Side-chain recognition between a minibinder and an MPN domain

The target is an MPN domain-containing protein from Chloroflexota, and the sequence shown may be one domain of it.

Target sequence: MTLILPAKAVAAIVAHAEATYPDECVGLLVGTLNGEQKTVLQVVTLENRWSGQVQLAPTDDPTSRRDRFYLDPRDYLRAERAARAAGYEIIGCYHSHPDADPIPSERDRIGAQAIGGSGFSFVIQAIRNGVAAELTSWLLVNEGVRFIAEDVQIAPVE

Starting 64-residue minibinder: VFRRLTFTAYFTGAGYRVRVVFERTKDGVLRMRDAIRRFLDAVDDVIAANRRAKNPSYDVEYEF

This is the structural model for those sequences.
């Protein structure tokens, strides 16, 4: 499975992640699925509404947003309605890793499991010292047991 | 993770409501995407039925 990210979409993710630094940002990826290929057509920026809704690990600061995010089901519902009206679907989400590698954590896996669904892209934008670094994408497999890397192709601006 | 999600759509003026309640699976995982997609499919079915019946104008209001 391959994720096609237009340069415009990457720019939107980067802008959101840099503006939210040093907290994690979160957003949705809206577009089309065509066989094994997902094409992002819209980036939906969301507010990271994390406030300790669940404890992800025993030693966590439950209120920190530097290393966790919350995807509010109400925000998702609104985005899904808008996507359907446009003839699209939500094909993934993104979040940022401030001052960390763009590799999913156990907290990311638990959150992604609650989102659910196969084929859904989990994009991570690393931010180092407030500046965008690497971008990766992941698929949650084996009924939420682990992530595998997803191929990302950045498409030029048309 | 969520223990339970409730979504309600009111078809104000037409006298319908659609409510969907999703609970954790037996393995303890609630799948938000599946819940929301099923809810919106149910809402779309009501909209289509109202259109076929040529019901009077109505608004759709959501409760989360």
């Amino acid at each position: 499975m391959t994720l096609i990210l237009p340069a415009k979409a990457v720019a939107a993710i980067v802008a959101h992640a840099e503006a939210t630094y040093p907290d994690e940002c979160v957003g949705l990826l809206v577009g089309t699925l065509n066989g094994e290929q997902k094409t992002v057509l819209q980036v939906v920026t969301l507010e990271n509404r994390w406030s300790g809704q669940v404890q992800l690990a025993p030693t966590d600061d439950p209120t920190s947003r530097r290393d966790r995010f919350y995807l509010d089901p109400r925000d998702y519902l609104r985005a899904e309605r808008a996507a359907r009206a446009a003839g699209y679907e939500i094909i993934g989400c993104y979040h940022s890793h401030p001052d960390a590698d763009p590799i999913p954590s156990e907290r990311d896996r638990i959150g992604a499991q609650a989102i659910g669904g196969s084929g859904f892209s989990f994009v991570i934008q690393a931010i180092r010292n407030g500046v965008a670094a690497e971008l990766t994408s992941w698929l949650l497999v084996n009924e939420g047991v682990r992530f595998i890397a997803e191929d990302v192709q950045i498409a030029p601006v048309e | 993770v969520f223990r339970r999600l409730t979504f309600t759509a009111y078809f104000t003026g037409a006298g319908y409501r659609v409510r969907v309640v999703f609970e954790r699976t037996k393995d303890g995982v609630l799948r938000m995407r599946d819940a929301i997609r099923r809810f919106l499919d149910a809402v779309d079915d009501v909209i289509a039925a109202n259109r076929r019946a040529k019901n009077p104008s109505y608004d759709v209001e959501y409760e989360f």

All structures and outcomes here come from computed predictions, not from measurement.

The starting binder lays its helix along the target helix that runs from Pro73 to Arg84. Binder Met32 and Arg33 form backbone hydrogen bonds around target Ile115, binder Ile36, Phe39 and Leu40 cover target Leu77, and binder Asp41 and Asp44 form salt bridges with target Arg84. The binder's strands and last residue add packing alongside. Each round makes substitutions in the running best, initially this design.

1. With Asp41Ser + Phe64Gln, the complex is predicted to form far less readily. Asp41 pairs with target Arg84, while Phe64 rests against target Arg74, Leu77 and Arg78. The variant cannot be placed reliably, so its contacts are unknown. Losing the charge, the aromatic ring or both may be responsible.

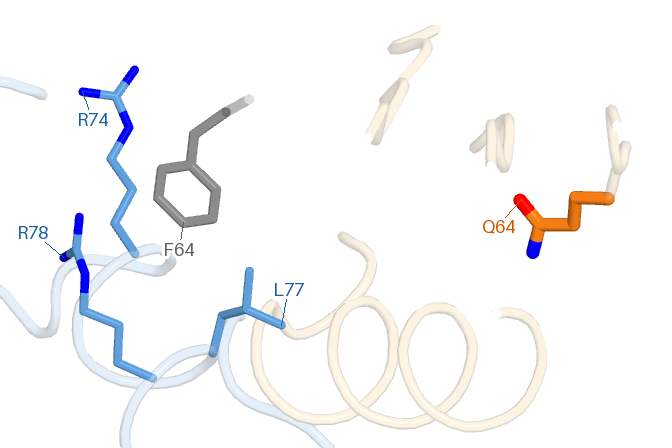
Phe64Gln is overlaid on the earlier pose, with the old side chain gray, the new one orange, and target Arg74, Leu77 and Arg78 blue. These views use one predicted model apiece and draw its polar contacts as dashes; some don't hold up in repeat predictions, and the text doesn't count them.

2. Phe7Lys + Arg33His is assessed, and the modelled binder falls far short of the running best, with no dependable pose. Lysine puts a charge where Phe7 meets nonpolar target Leu77. Histidine probably lacks the reach of Arg33, which lies against target Tyr76, Ile115 and Phe120 and hydrogen-bonds to Tyr76 and the Gly116 backbone. Either change could explain the loss.

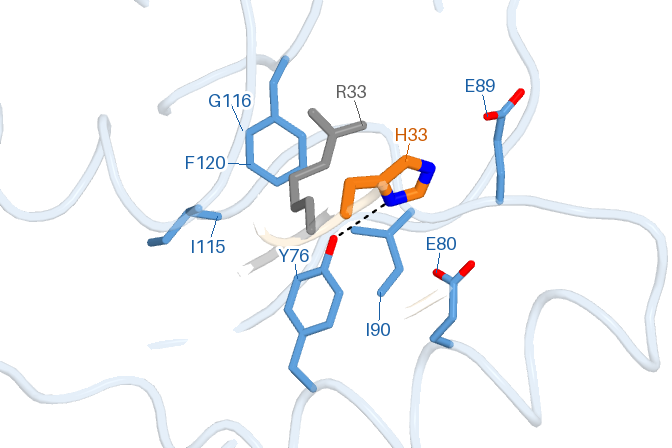
Arg33His is shown among target residues including Tyr76, Ile115, Gly116 and Phe120.

3. Ile36Val + Ile47Lys is expected to make a much tighter binder, and it becomes the running best. Valine keeps contact with target Tyr76, Leu77 and Glu80 but releases Pro73. Binder Arg33 trades its hydrogen bonds to target Tyr76 and Gill116's backbone for a salt bridge with Glu89. Position 47 has no lasting target contact in either form. The smaller valine may seat the helix better, although lysine could contribute indirectly.

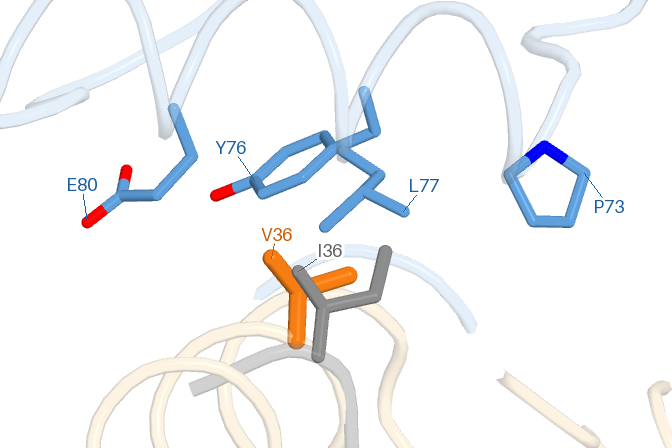
Ile36Val is shown beside target Pro73, Tyr76, Leu77 and Glu80.

4. The binder with Met32Val + Tyr62Ile roughly matches the running best in predicted binding and is not kept. Val32 preserves the backbone hydrogen bonds to target Ala114 and Ile115 but loses packing against Leu71, Asp72 and Ile115. On the binder's third strand, Ile62 retains target Arg81 and adds Leu77. A loss and a gain may be cancelling.

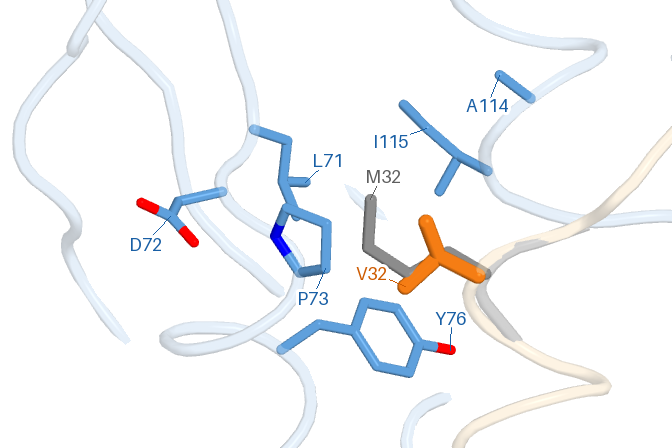
Met32Val is shown with target Leu71, Asp72, Pro73, Tyr76, Ala114 and Ile115.

5. Val36Thr + Tyr62Ile impairs predicted binding and is set aside. Thr36 still meets target Tyr76 and Leu77 but loses Glu80, while Ile62, like the tyrosine, touches target Arg81. Threonine replaces one valine methyl with a hydroxyl, which is plausibly costly to bury in this largely nonpolar seam.

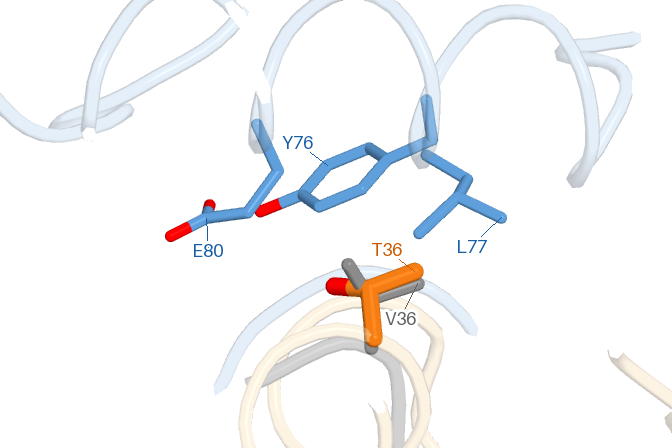
Val36Thr is shown beside target Tyr76, Leu77 and Glu80.

6. In the calculations, Arg52Asp + Tyr62Ile appears to boost binding, and both substitutions are carried forward. Position 62 moves from target Arg81 to Pro73, Arg74 and Leu77, while binder Tyr58 takes up Arg81. Loop position 52 has no stable target contact before or after. Since Ile62 also occurs in two pairs that bring no gain, the benefit may depend on this repacking, the charge reversal, or keeping Met32 and Val36.

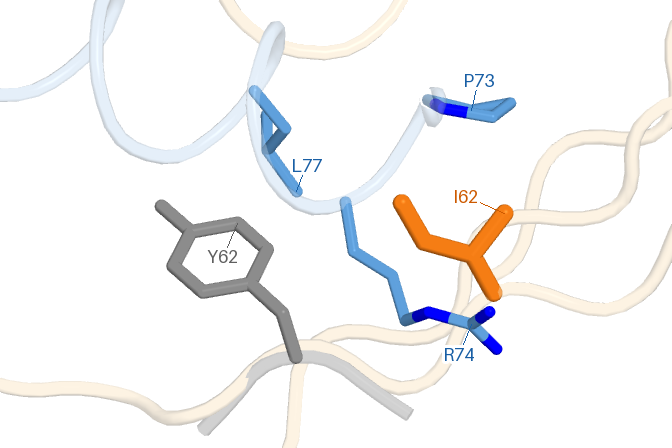
Tyr62Ile is shown with target Pro73, Arg74 and Leu77, the old binder overlaid on the new pose.

7. With Phe2His + Thr12Pro, the complex is predicted to form more readily, giving a new running best. Like Phe2, His2 lies against target Pro73, and it adds packing and a hydrogen bond with Tyr70. Position 12 makes no consistent target contact, though proline may stiffen its loop. The two contributions cannot be separated.

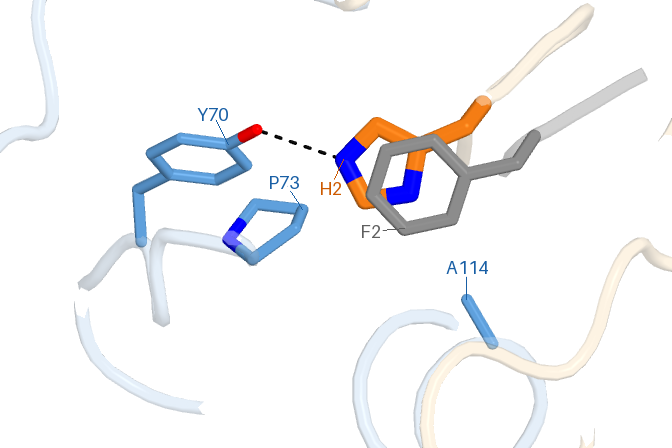
Phe2His is shown with target Tyr70, Pro73 and Ala114.

8. Met32Val + Val36Thr is assessed, and the modelled binder greatly underperforms the running best. No reliable pose emerges. Met32 and Val36 sit a helical turn apart and both touch target Tyr76, so shortening one while making the other polar may undermine a shared patch.

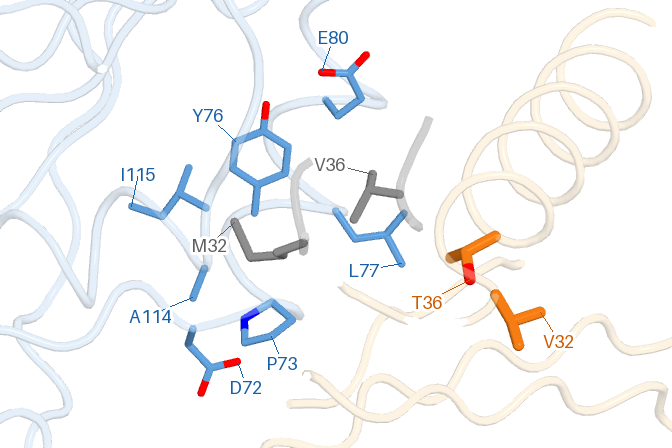
Met32Val + Val36Thr is overlaid on the earlier pose near target Pro73, Tyr76, Leu77 and Ile115.

9. Val1Leu + Val36Thr is expected to make a much looser binder. At the binder's N-terminus, leucine keeps target Ala114 but exchanges Val54 for Ile110. Thr36 again loses target Glu80. Every pair containing Thr36 has fared worse, which suggests that the hydroxyl is unwelcome, although Leu1 may add to the damage.

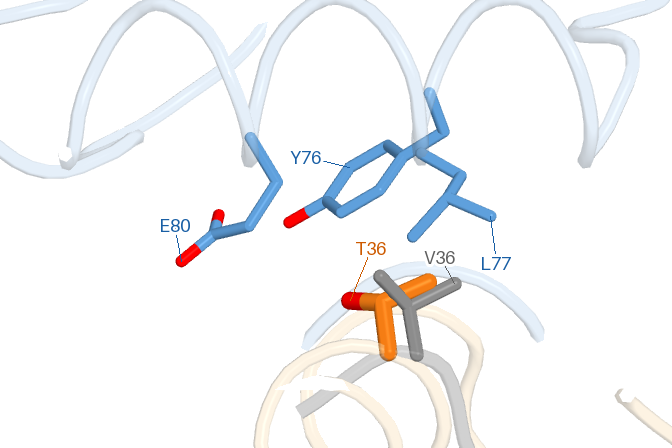
Val36Thr is shown against target Tyr76, Leu77 and Glu80.

10. The binder with Leu5Ile + Ile62Leu is predicted to underperform the running best. Both strand positions touch target Pro73 before and after, while binder Phe64 loses target Val54. These contacts explain little, though altered branching may affect how the strands pack.

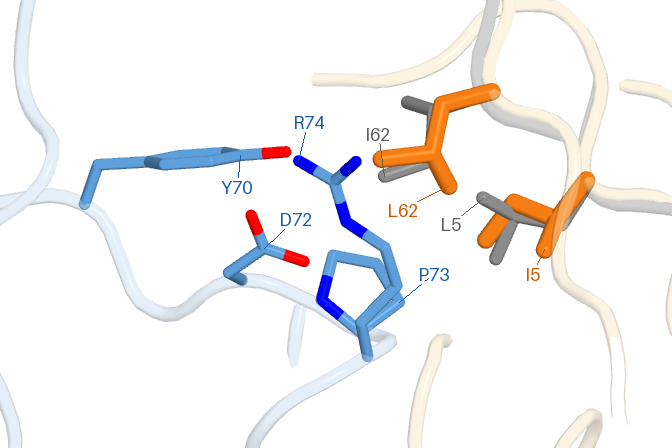
Leu5Ile + Ile62Leu is shown with target Tyr70, Asp72, Pro73 and Arg74.

11. Val1Leu + Met32Val severely impairs computed binding. Leu1 only grazes target Val54 and Ala114, where Val1 sits closely. Val32 keeps its backbone hydrogen bonds but gives up packing against target Leu71 and Ile115. Because Val32 is tolerated in round 4, the loss may reflect Leu1 or the lack of a compensating change.

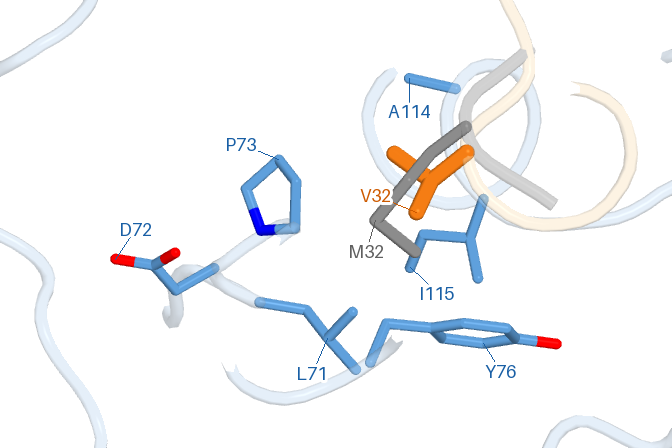
Met32Val is shown near target Leu71, Pro73, Tyr76, Ala114 and Ile115.

12. In the calculations, Arg37Leu + Phe64Ile appears to compromise binding greatly. On the helix, Leu37 retains the backbone hydrogen bond to target Arg84 and touches Glu80, but it cannot replace arginine's salt bridge with Glu89. Position 64, by now against target Gln53, Val54 and Tyr70, shifts to Pro73, which binder His2 and Leu5 release. Both the missing charge and the rearrangement could matter.

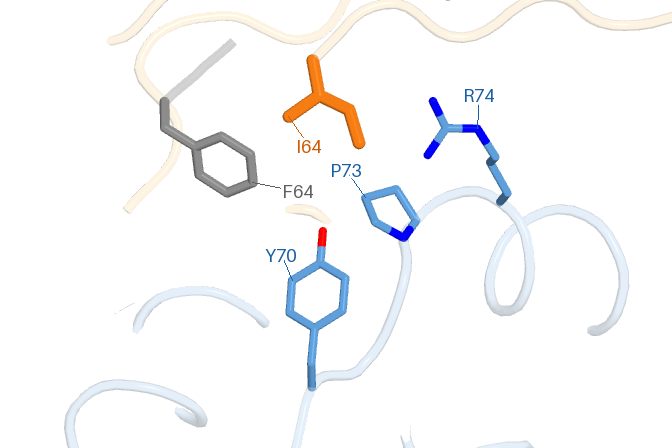
Phe64Ile is shown with target Tyr70, Pro73 and Arg74, the old binder overlaid on the new pose.

13. With His2Phe + Phe64Ile, the complex is predicted to form about as readily, and the running best stands. Phe2 loses the hydrogen bond to target Tyr70 but keeps the packing and adds Ala114. Ile64 retains only target Gln53. That hydrogen bond thus seems dispensable, and the tolerance of Ile64 here points toward Arg37Leu as the likelier liability in round 12.

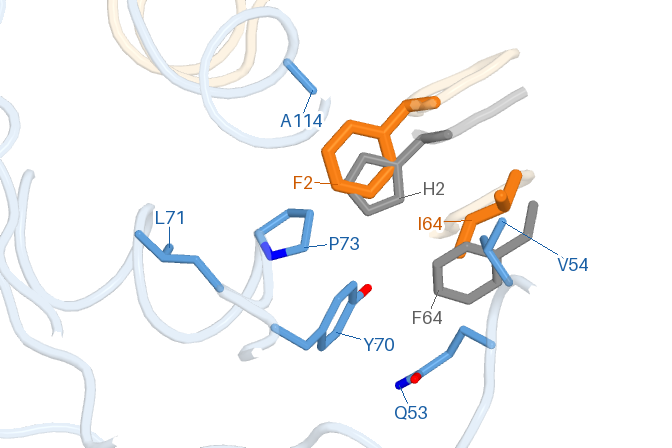
His2Phe + Phe64Ile is shown near target Gln53, Val54, Tyr70, Pro73 and Ala114.

14. His2Val + Val36Leu is assessed, and the modelled binder falls far below the running best. Val2 merely brushes target Tyr70. Leu36 meets the same residues as valine, but binder Val29 and Arg31 lose contact with target Gln113, Ala114 and Gly116. Extra bulk at position 36 may lift this end of the helix, or the missing ring at position 2 may loosen it.

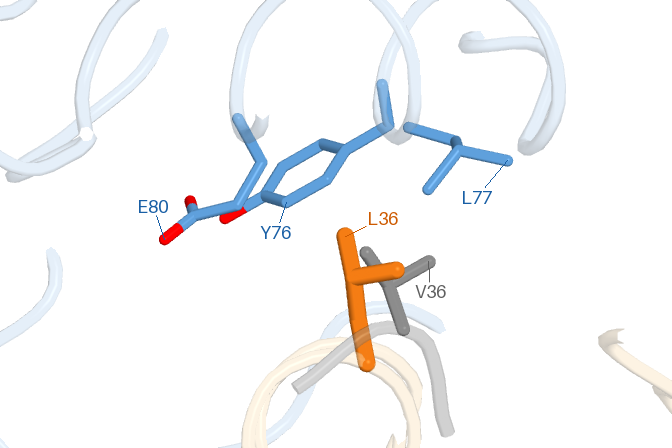
Val36Leu is shown beside target Tyr76, Leu77 and Glu80.

15. The binder with Arg31Glu + Phe64Trp about matches the running best in predicted binding and is not adopted. Loop position 31 stays against target Gly116 despite the charge reversal, suggesting that charge matters little there. Trp64 keeps target Gln53 and Tyr70, though not Val54.

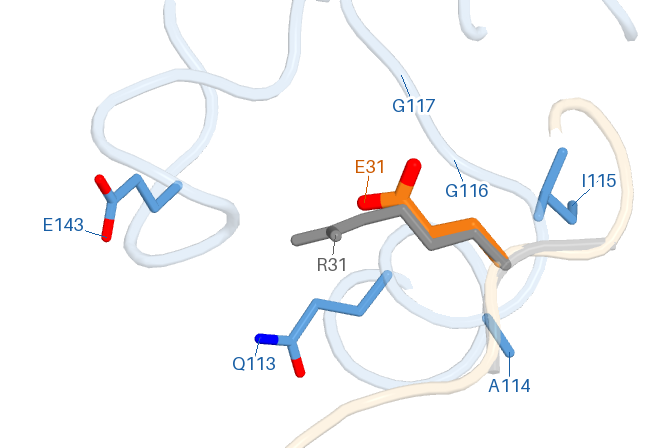
Arg31Glu is shown with target Gln113 through Gly117 and Glu143.

16. Arg33Lys + Tyr58Arg is expected to make a far looser binder. In the running best, Arg33 again hydrogen-bonds to target Tyr76 and the Gly116 backbone. Lysine keeps the charge but loses both bonds, and Arg58 abandons tyrosine's packing against target Leu77 and Arg81. The missing guanidinium at position 33 and a positive charge near target Arg81 are both plausible causes.

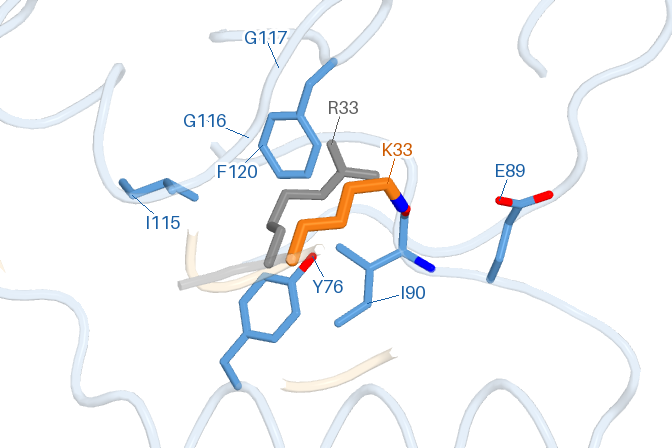
Arg33Lys is shown near target Tyr76, Glu89, Ile115, Gly116 and Phe120.

The best design overall comes from round 7 and is predicted to bind far better than the start. It carries Phe2His + Thr12Pro + Ile36Val + Ile47Lys + Arg52Asp + Tyr62Ile.

Final sequence: VHRRLTFTAYFPGAGYRVRVVFERTKDGVLRMRDAVRRFLDAVDDVKAANRDAKNPSYDVEIEF

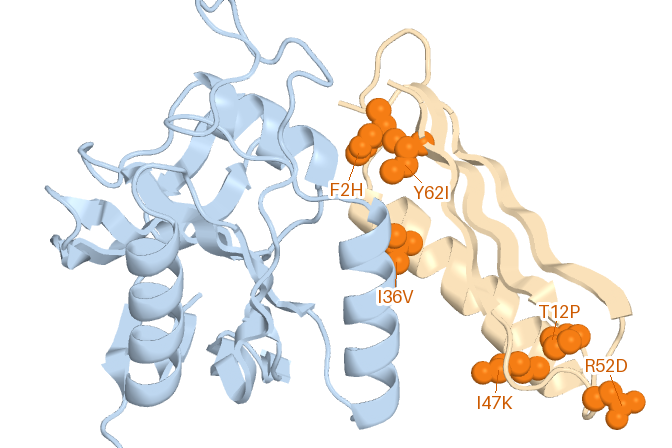
The final complex shows the target in pale blue and the binder in pale orange, with side chains that differ from the start as orange spheres.

The predictions favor a binder helix with a closely fitted nonpolar face against target Pro73, Tyr76 and Leu77: a long, flexible Met32, a small Val36, and hydrophobic Phe39 and Leu40. Around that face, they favor arginine at binder position 33 for hydrogen bonding and at 37 for pairing with target Glu89, while acidic Asp41 and Asp44 face target Arg84. On the flanks, the preferred binder has Val1, a ring at position 2, Tyr58 and Ile62, with more latitude at positions 31 and 64.

The predictions discourage a polar or bulkier residue at binder position 36, replacement of Arg33 or Arg37, and positive charges at positions 7 and 58 beside target Leu77. These preferences remain inferences, because every substitution comes paired with another and binder positions 39, 40 and 44 are never varied.